Researcher: This site on dihydrofolate reductase from Micrococcales mixes exposed hydrophobic side chains with charged residues and loop backbone, so a binder has to cover oily patches without stranding polar groups. Ours is a 91-residue minibinder.

The target sequence is MTLGLIWAQAHDHIIGAEGSMPWHVPEDLERFQAITSGATVIMGRSTWESFPERPLPRRRNIVLTRKPGYQAPGAELAADLGEAMRAAGSETVWILGGEAVYAEAIEHAEVLEVTDLDLEVDGDTHAPAIDPEHWVPVARDPDEGWHRSRSSIPYRFTTYRRR

The starting binder is MRKLTYLQKALLAYKRNGDTEEFRYYLKLAKEEMEKDFGREIDEEVFEMAVKRLARNSSEEYIRRASLQELYFFLLEFIDEYEELKRAKRR

Structure prediction before any mutation:
């Protein structure tokens, strides 16, 4: 089983502003789909509830909540991350957030798929810190520098693995 | 207040009044814009079905406030699902 985190961040590790992602980078959407399609995704209840359509198609959806009687049609429920990981078994698993779920999951993850956007955003939600004593970049796309999005925002992908 | 995108205008037009001339006008413009943004051609029928689905499943408030990134995320997922269904039907 592979437990990974996937996110996109602007400068200062900002992943959101006012409950949304205030950027437009089509290439990141294509990458997200390519990485997560066919996999199991784990998310917090508030992230699940923010989607206009649920579940996310072509993925096994697991929602973390301890709320008694909560119903998530199309998803499985788990009381905590450990339960969700056991339910996933040998599958590839991606954590989709939110902020608190990322912070917990990074302690158990084996891989991080991070998109960096060369963009300054005044936002209120942050990605977890990537401690270089525990995490090693093992792939970069591009090898050096940045791609330029069709939206003109520079971006790059980095894959990290645990030391 | 941000100016609404063609996609937002198509979604709102459909949500309010259904399959009207206004919807068709903005649908065409939104399709051209998304094809440019993703660098790919999208089948007209598939795009129409995906946009109608997103409109039905979204409130007007969400449509007005959502970023293009968020709207495109779901639209792309629906498009790929419908394209897979069309391929399966041909076999």
């Amino acid at each position: 089983m592979t437990l990974g985190l996937i996110w996109a961040q602007a400068h200062d590790h900002i992943i959101g502003a006012e409950g949304s992602m205030p950027w437009h980078v089509p290439e990141d959407l294509e990458r997200f789909q390519a990485i997560t399609s066919g996999a199991t995704v784990i998310m917090g209840r508030s992230t699940w509830e923010s989607f206009p359509e649920r579940p996310l198609p072509r993925r096994r959806n697991i929602v973390l909540t301890r709320k008694p009687g909560y119903q998530a049609p199309g998803a499985e429920l788990a009381a905590d991350l450990g339960e969700a990981m056991r339910a996933a078994g040998s599958e590839t698993v991606w954590i989709l957030g939110g902020e608190a779920v990322y912070a917990e999951a990074i302690e158990h993850a084996e891989v991080l798929e991070v998109t960096d956007l060369d963009l300054e955003v005044d936002g209120d939600t942050h990605a977890p810190a990537i401690d270089p004593e525990h995490w090693v970049p093992v792939a970069r796309d591009p090898d050096e520098g940045w791609h330029r999005s069709r939206s003109s925002i520079p971006y790059r992908f980095t894959t990290y693995r645990r030391r | 207040m941000r100016k609404l995108t063609y996609l937002q205008k198509a979604l709102l037009a459909y949500k309010r009044n259904g399959d009207t001339e206004e919807f068709r006008y903005y649908l065409k413009l939104a399709k051209e814009e998304m094809e440019k943004d993703f660098g790919r051609e999208i089948d007209e029928e598939v795009f129409e079905m995906a946009v109608k689905r997103l409109a039905r499943n979204s409130s007007e408030e969400y449509i007005r406030r959502a970023s293009l990134q968020e709207l495109y995320f779901f639209l792309l997922e629906f498009i790929d699902e419908y394209e897979e269904l069309k391929r399966a039907k041909r076999r």

Modeller: Every structure and effect we discuss is a prediction, with no binding measurements behind it. Binder helix 5 supplies most of the starting interface, reaching from the target's Ser20 and His24 across Leu29 and Phe51 to Arg58 and Arg59.

Researcher: What happens on changing serine 58 to glutamine, in the binder loop after helix 3?

Modeller: Predicted affinity decreases. Ser58 only grazes the target's Pro52, whereas glutamine rests against it and hydrogen-bonds to its backbone. Binder Asp37 and Leu76, however, lose close contact with the target's His24 and Leu29, which may outweigh the gain. We keep serine.

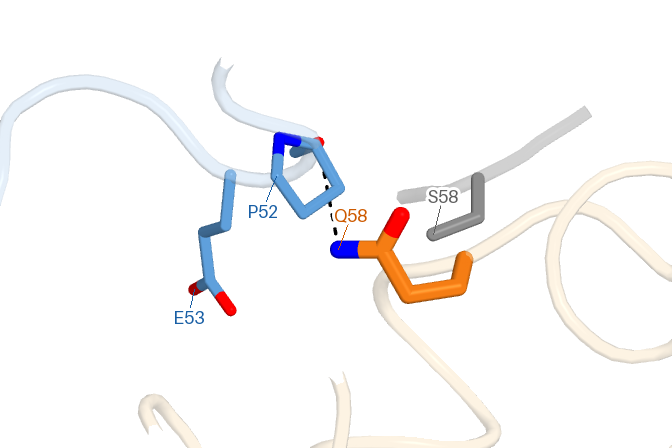
Serine 58 to glutamine near the target's Pro52 and Glu53, with the old side chain gray, the new one orange and target residues blue. Only one of the repeated predictions is pictured each time, with dashes for its possible hydrogen bonds; only those that persist from model to model count as bonds in the text.

Researcher: And serine 67 to alanine, in the loop before helix 5?

Modeller: That is computed to be unfavorable. The serine hydrogen-bonds to the backbone of the target's Met21, while alanine merely brushes Met21 through Trp23. Losing the hydroxyl is the likely cost, so Ser67 stays.

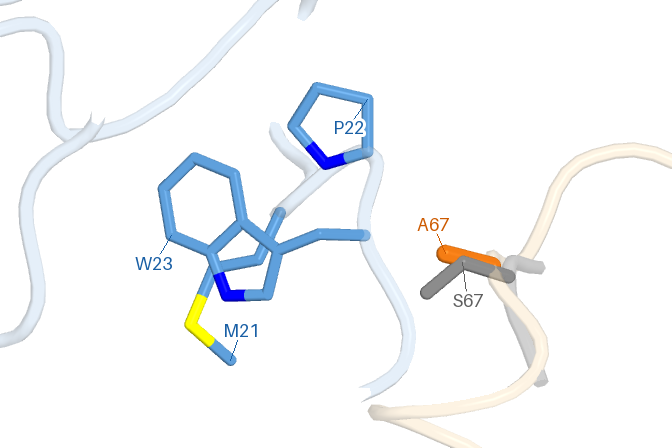
Serine 67 to alanine, with the target's Met21, Pro22 and Trp23.

Researcher: Next door, what about alanine 66 to lysine?

Modeller: Predicted affinity increases. Alanine has no lasting contact with the target, but lysine hydrogen-bonds to the backbone of its Gly19, and binder Glu70 gains contacts with the target's Ser20 and Met21. A long donor side chain probably helps secure this target loop. The variant becomes the working design.

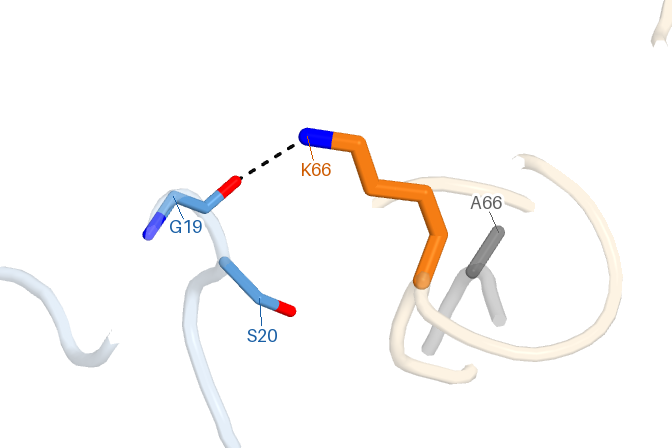
Alanine 66 to lysine beside the target's Gly19 and Ser20.

Researcher: How does glutamate 70 to aspartate, early in helix 5, compare with that?

Modeller: It is predicted to be advantageous. Both acids lie against the target's Ser20 and Met21, hydrogen-bonding to Ser20 and the Met21 backbone, so their own contacts don't explain the difference. The shorter chain may let the helix settle closer, since binder Gln69 now reaches Met21 and Leu76 meets the target's Leu29 and Glu30, although binder Phe38 leaves Leu29. Asp70 joins Lys66 in the working design.

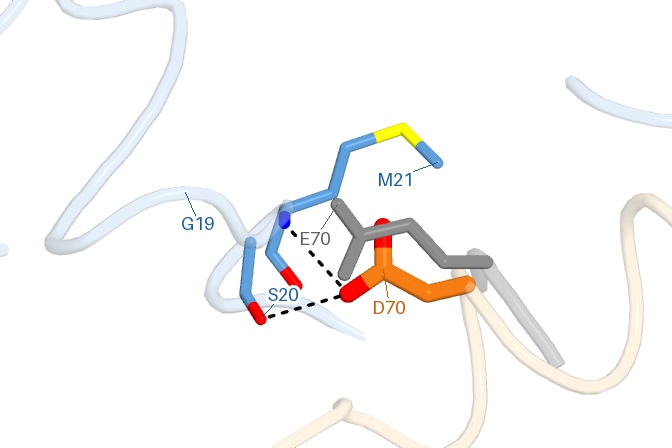
Glutamate 70 to aspartate, with the target's Gly19, Ser20 and Met21.

Researcher: In helix 2, what does phenylalanine 38 to tyrosine do?

Modeller: Predicted affinity is lower. Either ring sits against the target's Pro26 and Glu30, and the tyrosine's backbone adds a hydrogen bond to the target's Arg150. Binder Leu76 and Asp80 lose some contact, but the cause isn't clear. Phe38 remains.

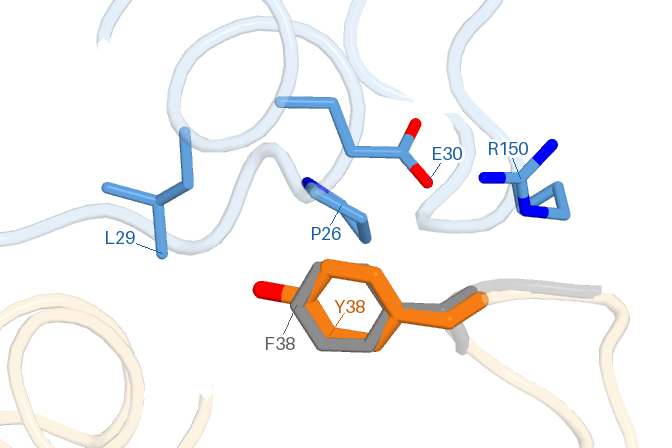
Phenylalanine 38 to tyrosine among the target's Pro26, Leu29, Glu30 and Arg150.

Researcher: And asparagine 57 to alanine, in helix 3?

Modeller: The substitution is predicted to be tolerated, with little change. Asparagine hydrogen-bonds to the target's Glu53, while alanine simply nestles against Pro52 and Glu53. Perhaps that bond is worth little, or the new contact compensates. The working design retains Asn57.

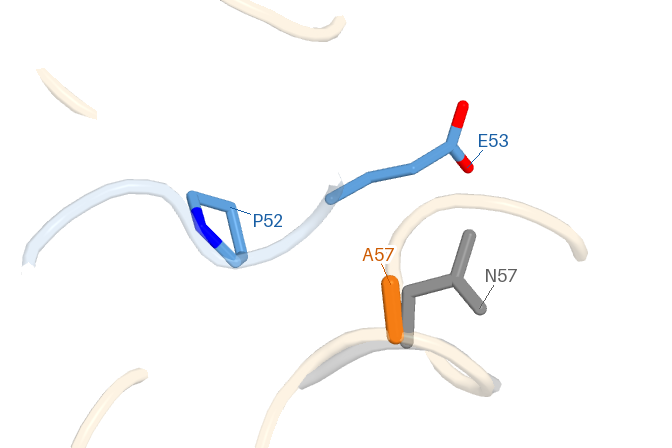
Asparagine 57 to alanine next to the target's Pro52 and Glu53.

Researcher: Back in helix 5, how does tyrosine 72 to alanine fare?

Modeller: It is predicted to be damaging. The tyrosine leans on the target's His24, which a methyl group scarcely reaches. The ring probably provides useful cover for that histidine, and we keep it.

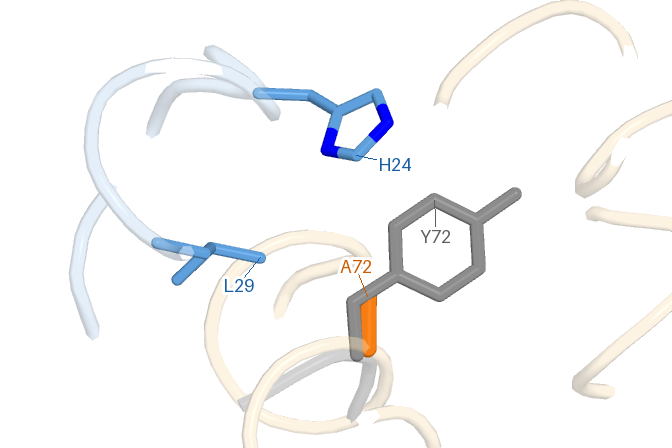
Tyrosine 72 to alanine, with the target's His24 and Leu29.

Researcher: What about aspartate 70 to leucine?

Modeller: Predicted affinity decreases. Leucine touches the target's Met21 and Phe51 but cannot make the hydrogen bonds to Ser20 and the Met21 backbone. Binder Lys66 also loses its bond to the target's Gly19. With aspartate ahead of both glutamate and leucine, this spot seems to suit a short hydrogen-bond acceptor, so Asp70 stays.

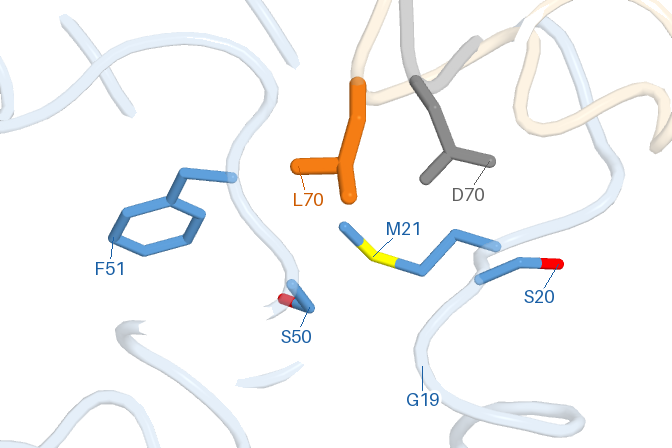
Aspartate 70 to leucine amid the target's Gly19, Ser20, Met21, Ser50 and Phe51.

Researcher: And its neighbor, glutamine 69 to glycine?

Modeller: Predicted affinity is much lower. Glutamine fits among the target's Met21, Trp23, His24, Val25 and Leu29 and hydrogen-bonds to the Val25 backbone. Glycine leaves only glancing contact, and binder Asp37 and Tyr72 lose their hold on His24 too. Gln69 appears to anchor this whole region, and glycine may also loosen the helix. The glutamine is retained.

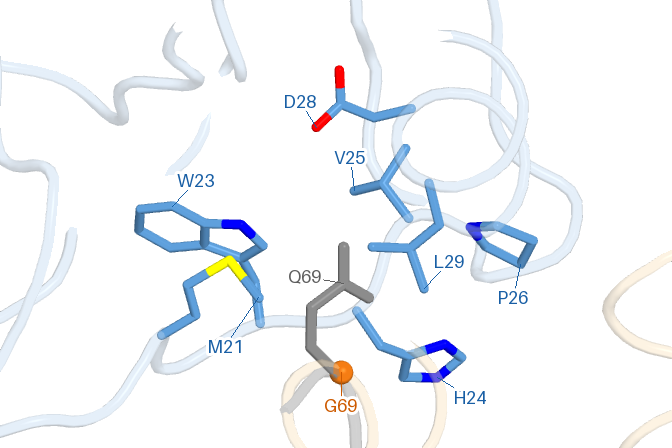
Glutamine 69 to glycine, with the target's Met21, Trp23, His24, Val25, Pro26, Asp28 and Leu29.

Researcher: In helix 3, what follows from arginine 53 to isoleucine?

Modeller: This variant is computed to be unfavorable. The binder's Arg53 forms a salt bridge with the target's Glu53, and isoleucine makes hardly any contact there. Leaving the acid without its countercharge is the probable penalty. We stay with arginine.

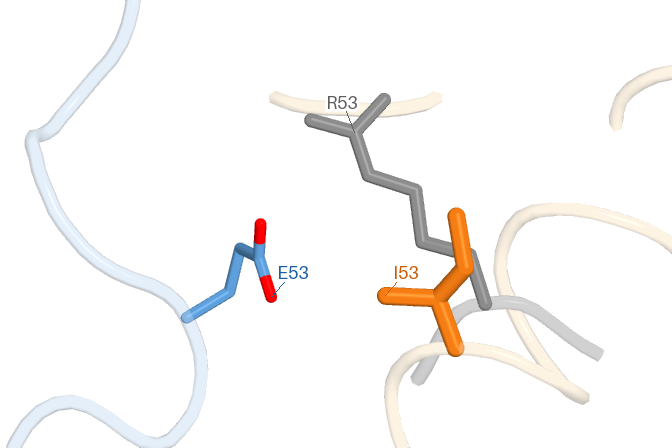
Arginine 53 to isoleucine opposite the target's Glu53.

Researcher: How about lysine 36 to tryptophan, in helix 2?

Modeller: Predicted affinity is essentially unchanged. Lysine only skims the target's Arg150. With tryptophan, a hydrogen bond to Arg150 appears, but it comes from the binder backbone, and the large ring finds no steady partner on the target. Lys36 stays.

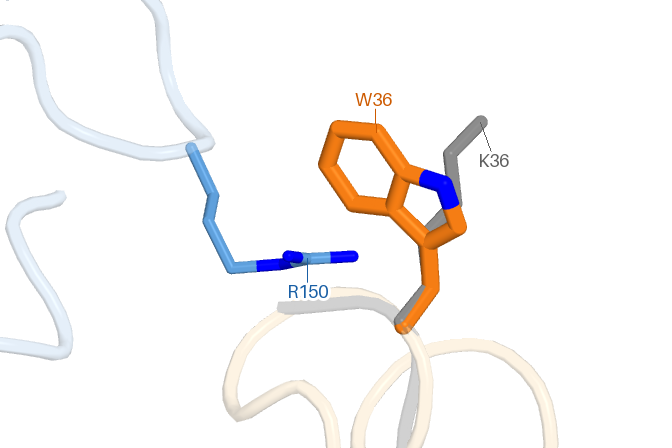
Lysine 36 to tryptophan near the target's Arg150.

Researcher: And arginine 53 to tyrosine?

Modeller: That is predicted to be damaging. Tyrosine does lie against the target's Glu53, but the salt bridge is gone, as are binder Asn57's contacts with that acid. Neither tyrosine nor isoleucine matches arginine, which suggests that charge matters more here than bulk. The working design keeps Arg53.

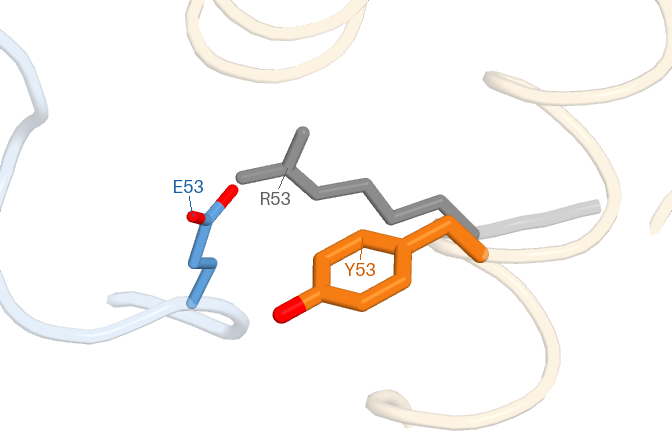
Arginine 53 to tyrosine facing the target's Glu53.

Researcher: What does arginine 65 to serine do, in helix 4?

Modeller: It is computed to be about neutral. Arginine has only marginal contact with the target's Glu18 and Ser20, and serine just brushes Ser20. There seems to be little to lose, and the change isn't carried forward.

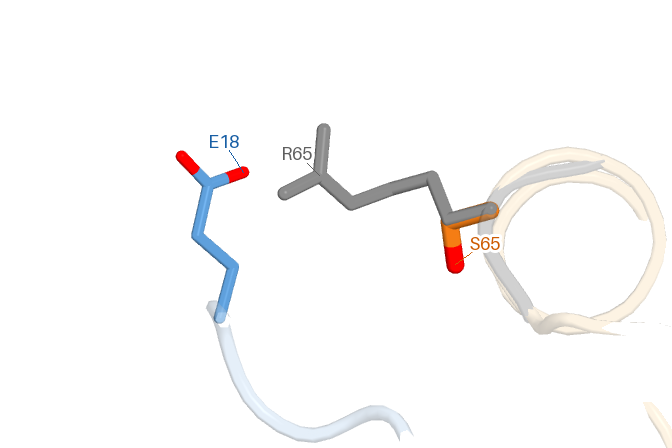
Arginine 65 to serine, with the target's Glu18.

Researcher: Midway along helix 5, what about leucine 76 to asparagine?

Modeller: Predicted affinity is lower. Leucine lies across the target's Leu29 and Glu30, and asparagine trades that for a hydrogen bond to the target's Gln33. The bond apparently cannot repay the lost nonpolar cover, so Leu76 remains.

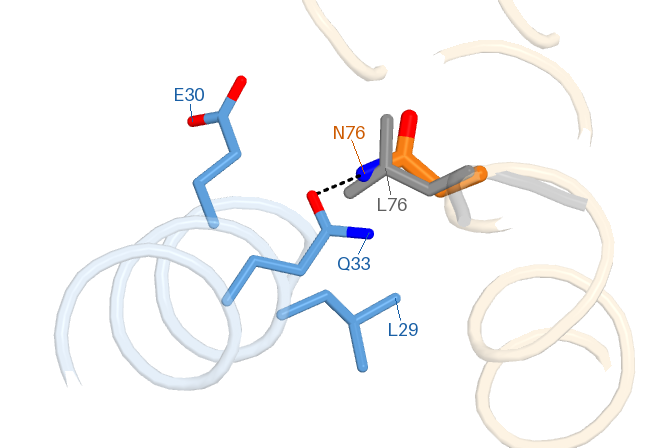
Leucine 76 to asparagine beside the target's Leu29, Glu30 and Gln33.

Researcher: And glutamate 84 to lysine, further along that helix?

Modeller: The reversal is predicted to be tolerated, with no real gain or loss. Glu84 forms a salt bridge with the target's Arg58 in the starting design, but is only in faint contact in the working design. Lysine puts a like charge near that arginine, perhaps cheaply because water screens it. We leave Glu84 in place.

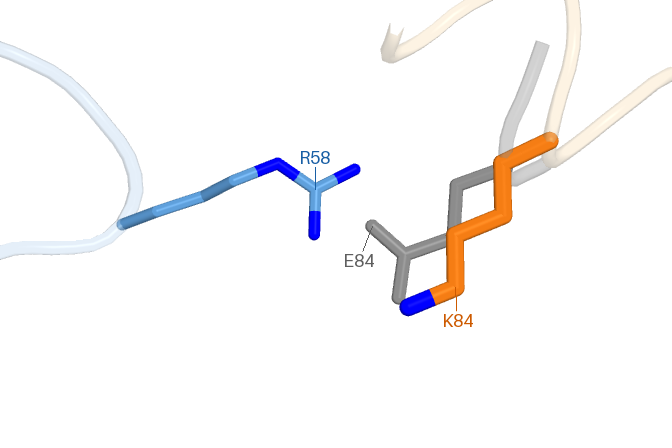
Glutamate 84 to lysine near the target's Arg58.

Researcher: Which design comes out best overall?

Modeller: The one carrying alanine 66 to lysine and glutamate 70 to aspartate. Its predicted affinity is much higher than that of the starting binder, and its interface is modelled with confidence.

Its sequence is MRKLTYLQKALLAYKRNGDTEEFRYYLKLAKEEMEKDFGREIDEEVFEMAVKRLARNSSEEYIRRKSLQDLYFFLLEFIDEYEELKRAKRR

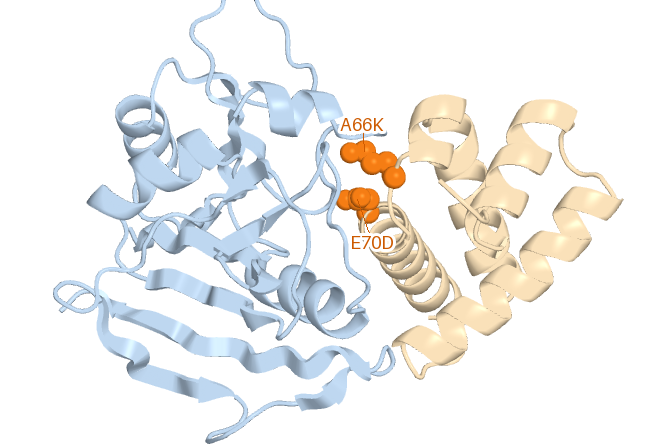
The whole final complex, with the target pale blue, the binder pale orange and the side chains that differ from the start as orange spheres.

Researcher: So what does this target want from a binder?

Modeller: The predictions favor well-placed polar groups along the target loop from Gly19 to Val25. On the binder, that means a long donor at Lys66, a hydroxyl at Ser67, a short acid at Asp70 and, above all, the anchoring side chain of Gln69. They also favor Tyr72's ring against the target's His24, nonpolar Leu76 over its Leu29, and positive Arg53 opposite its Glu53.

Binder Phe73 and Phe74 cover the hydrophobic patch around the target's Phe32, Phe51 and Leu56, and binder Glu77 pairs with its Arg58 and Arg59, though no variant tests them. Binder positions 36, 57, 65 and 84 each accept the substitution tried.

The predictions argue against stripping side chains from binder positions 69 and 72, removing the polar groups at 67 and 70, or neutralizing 53. They also caution against judging a substitution by a new hydrogen bond alone, since Gln58, Tyr38 and Asn76 each make one and still lower predicted affinity.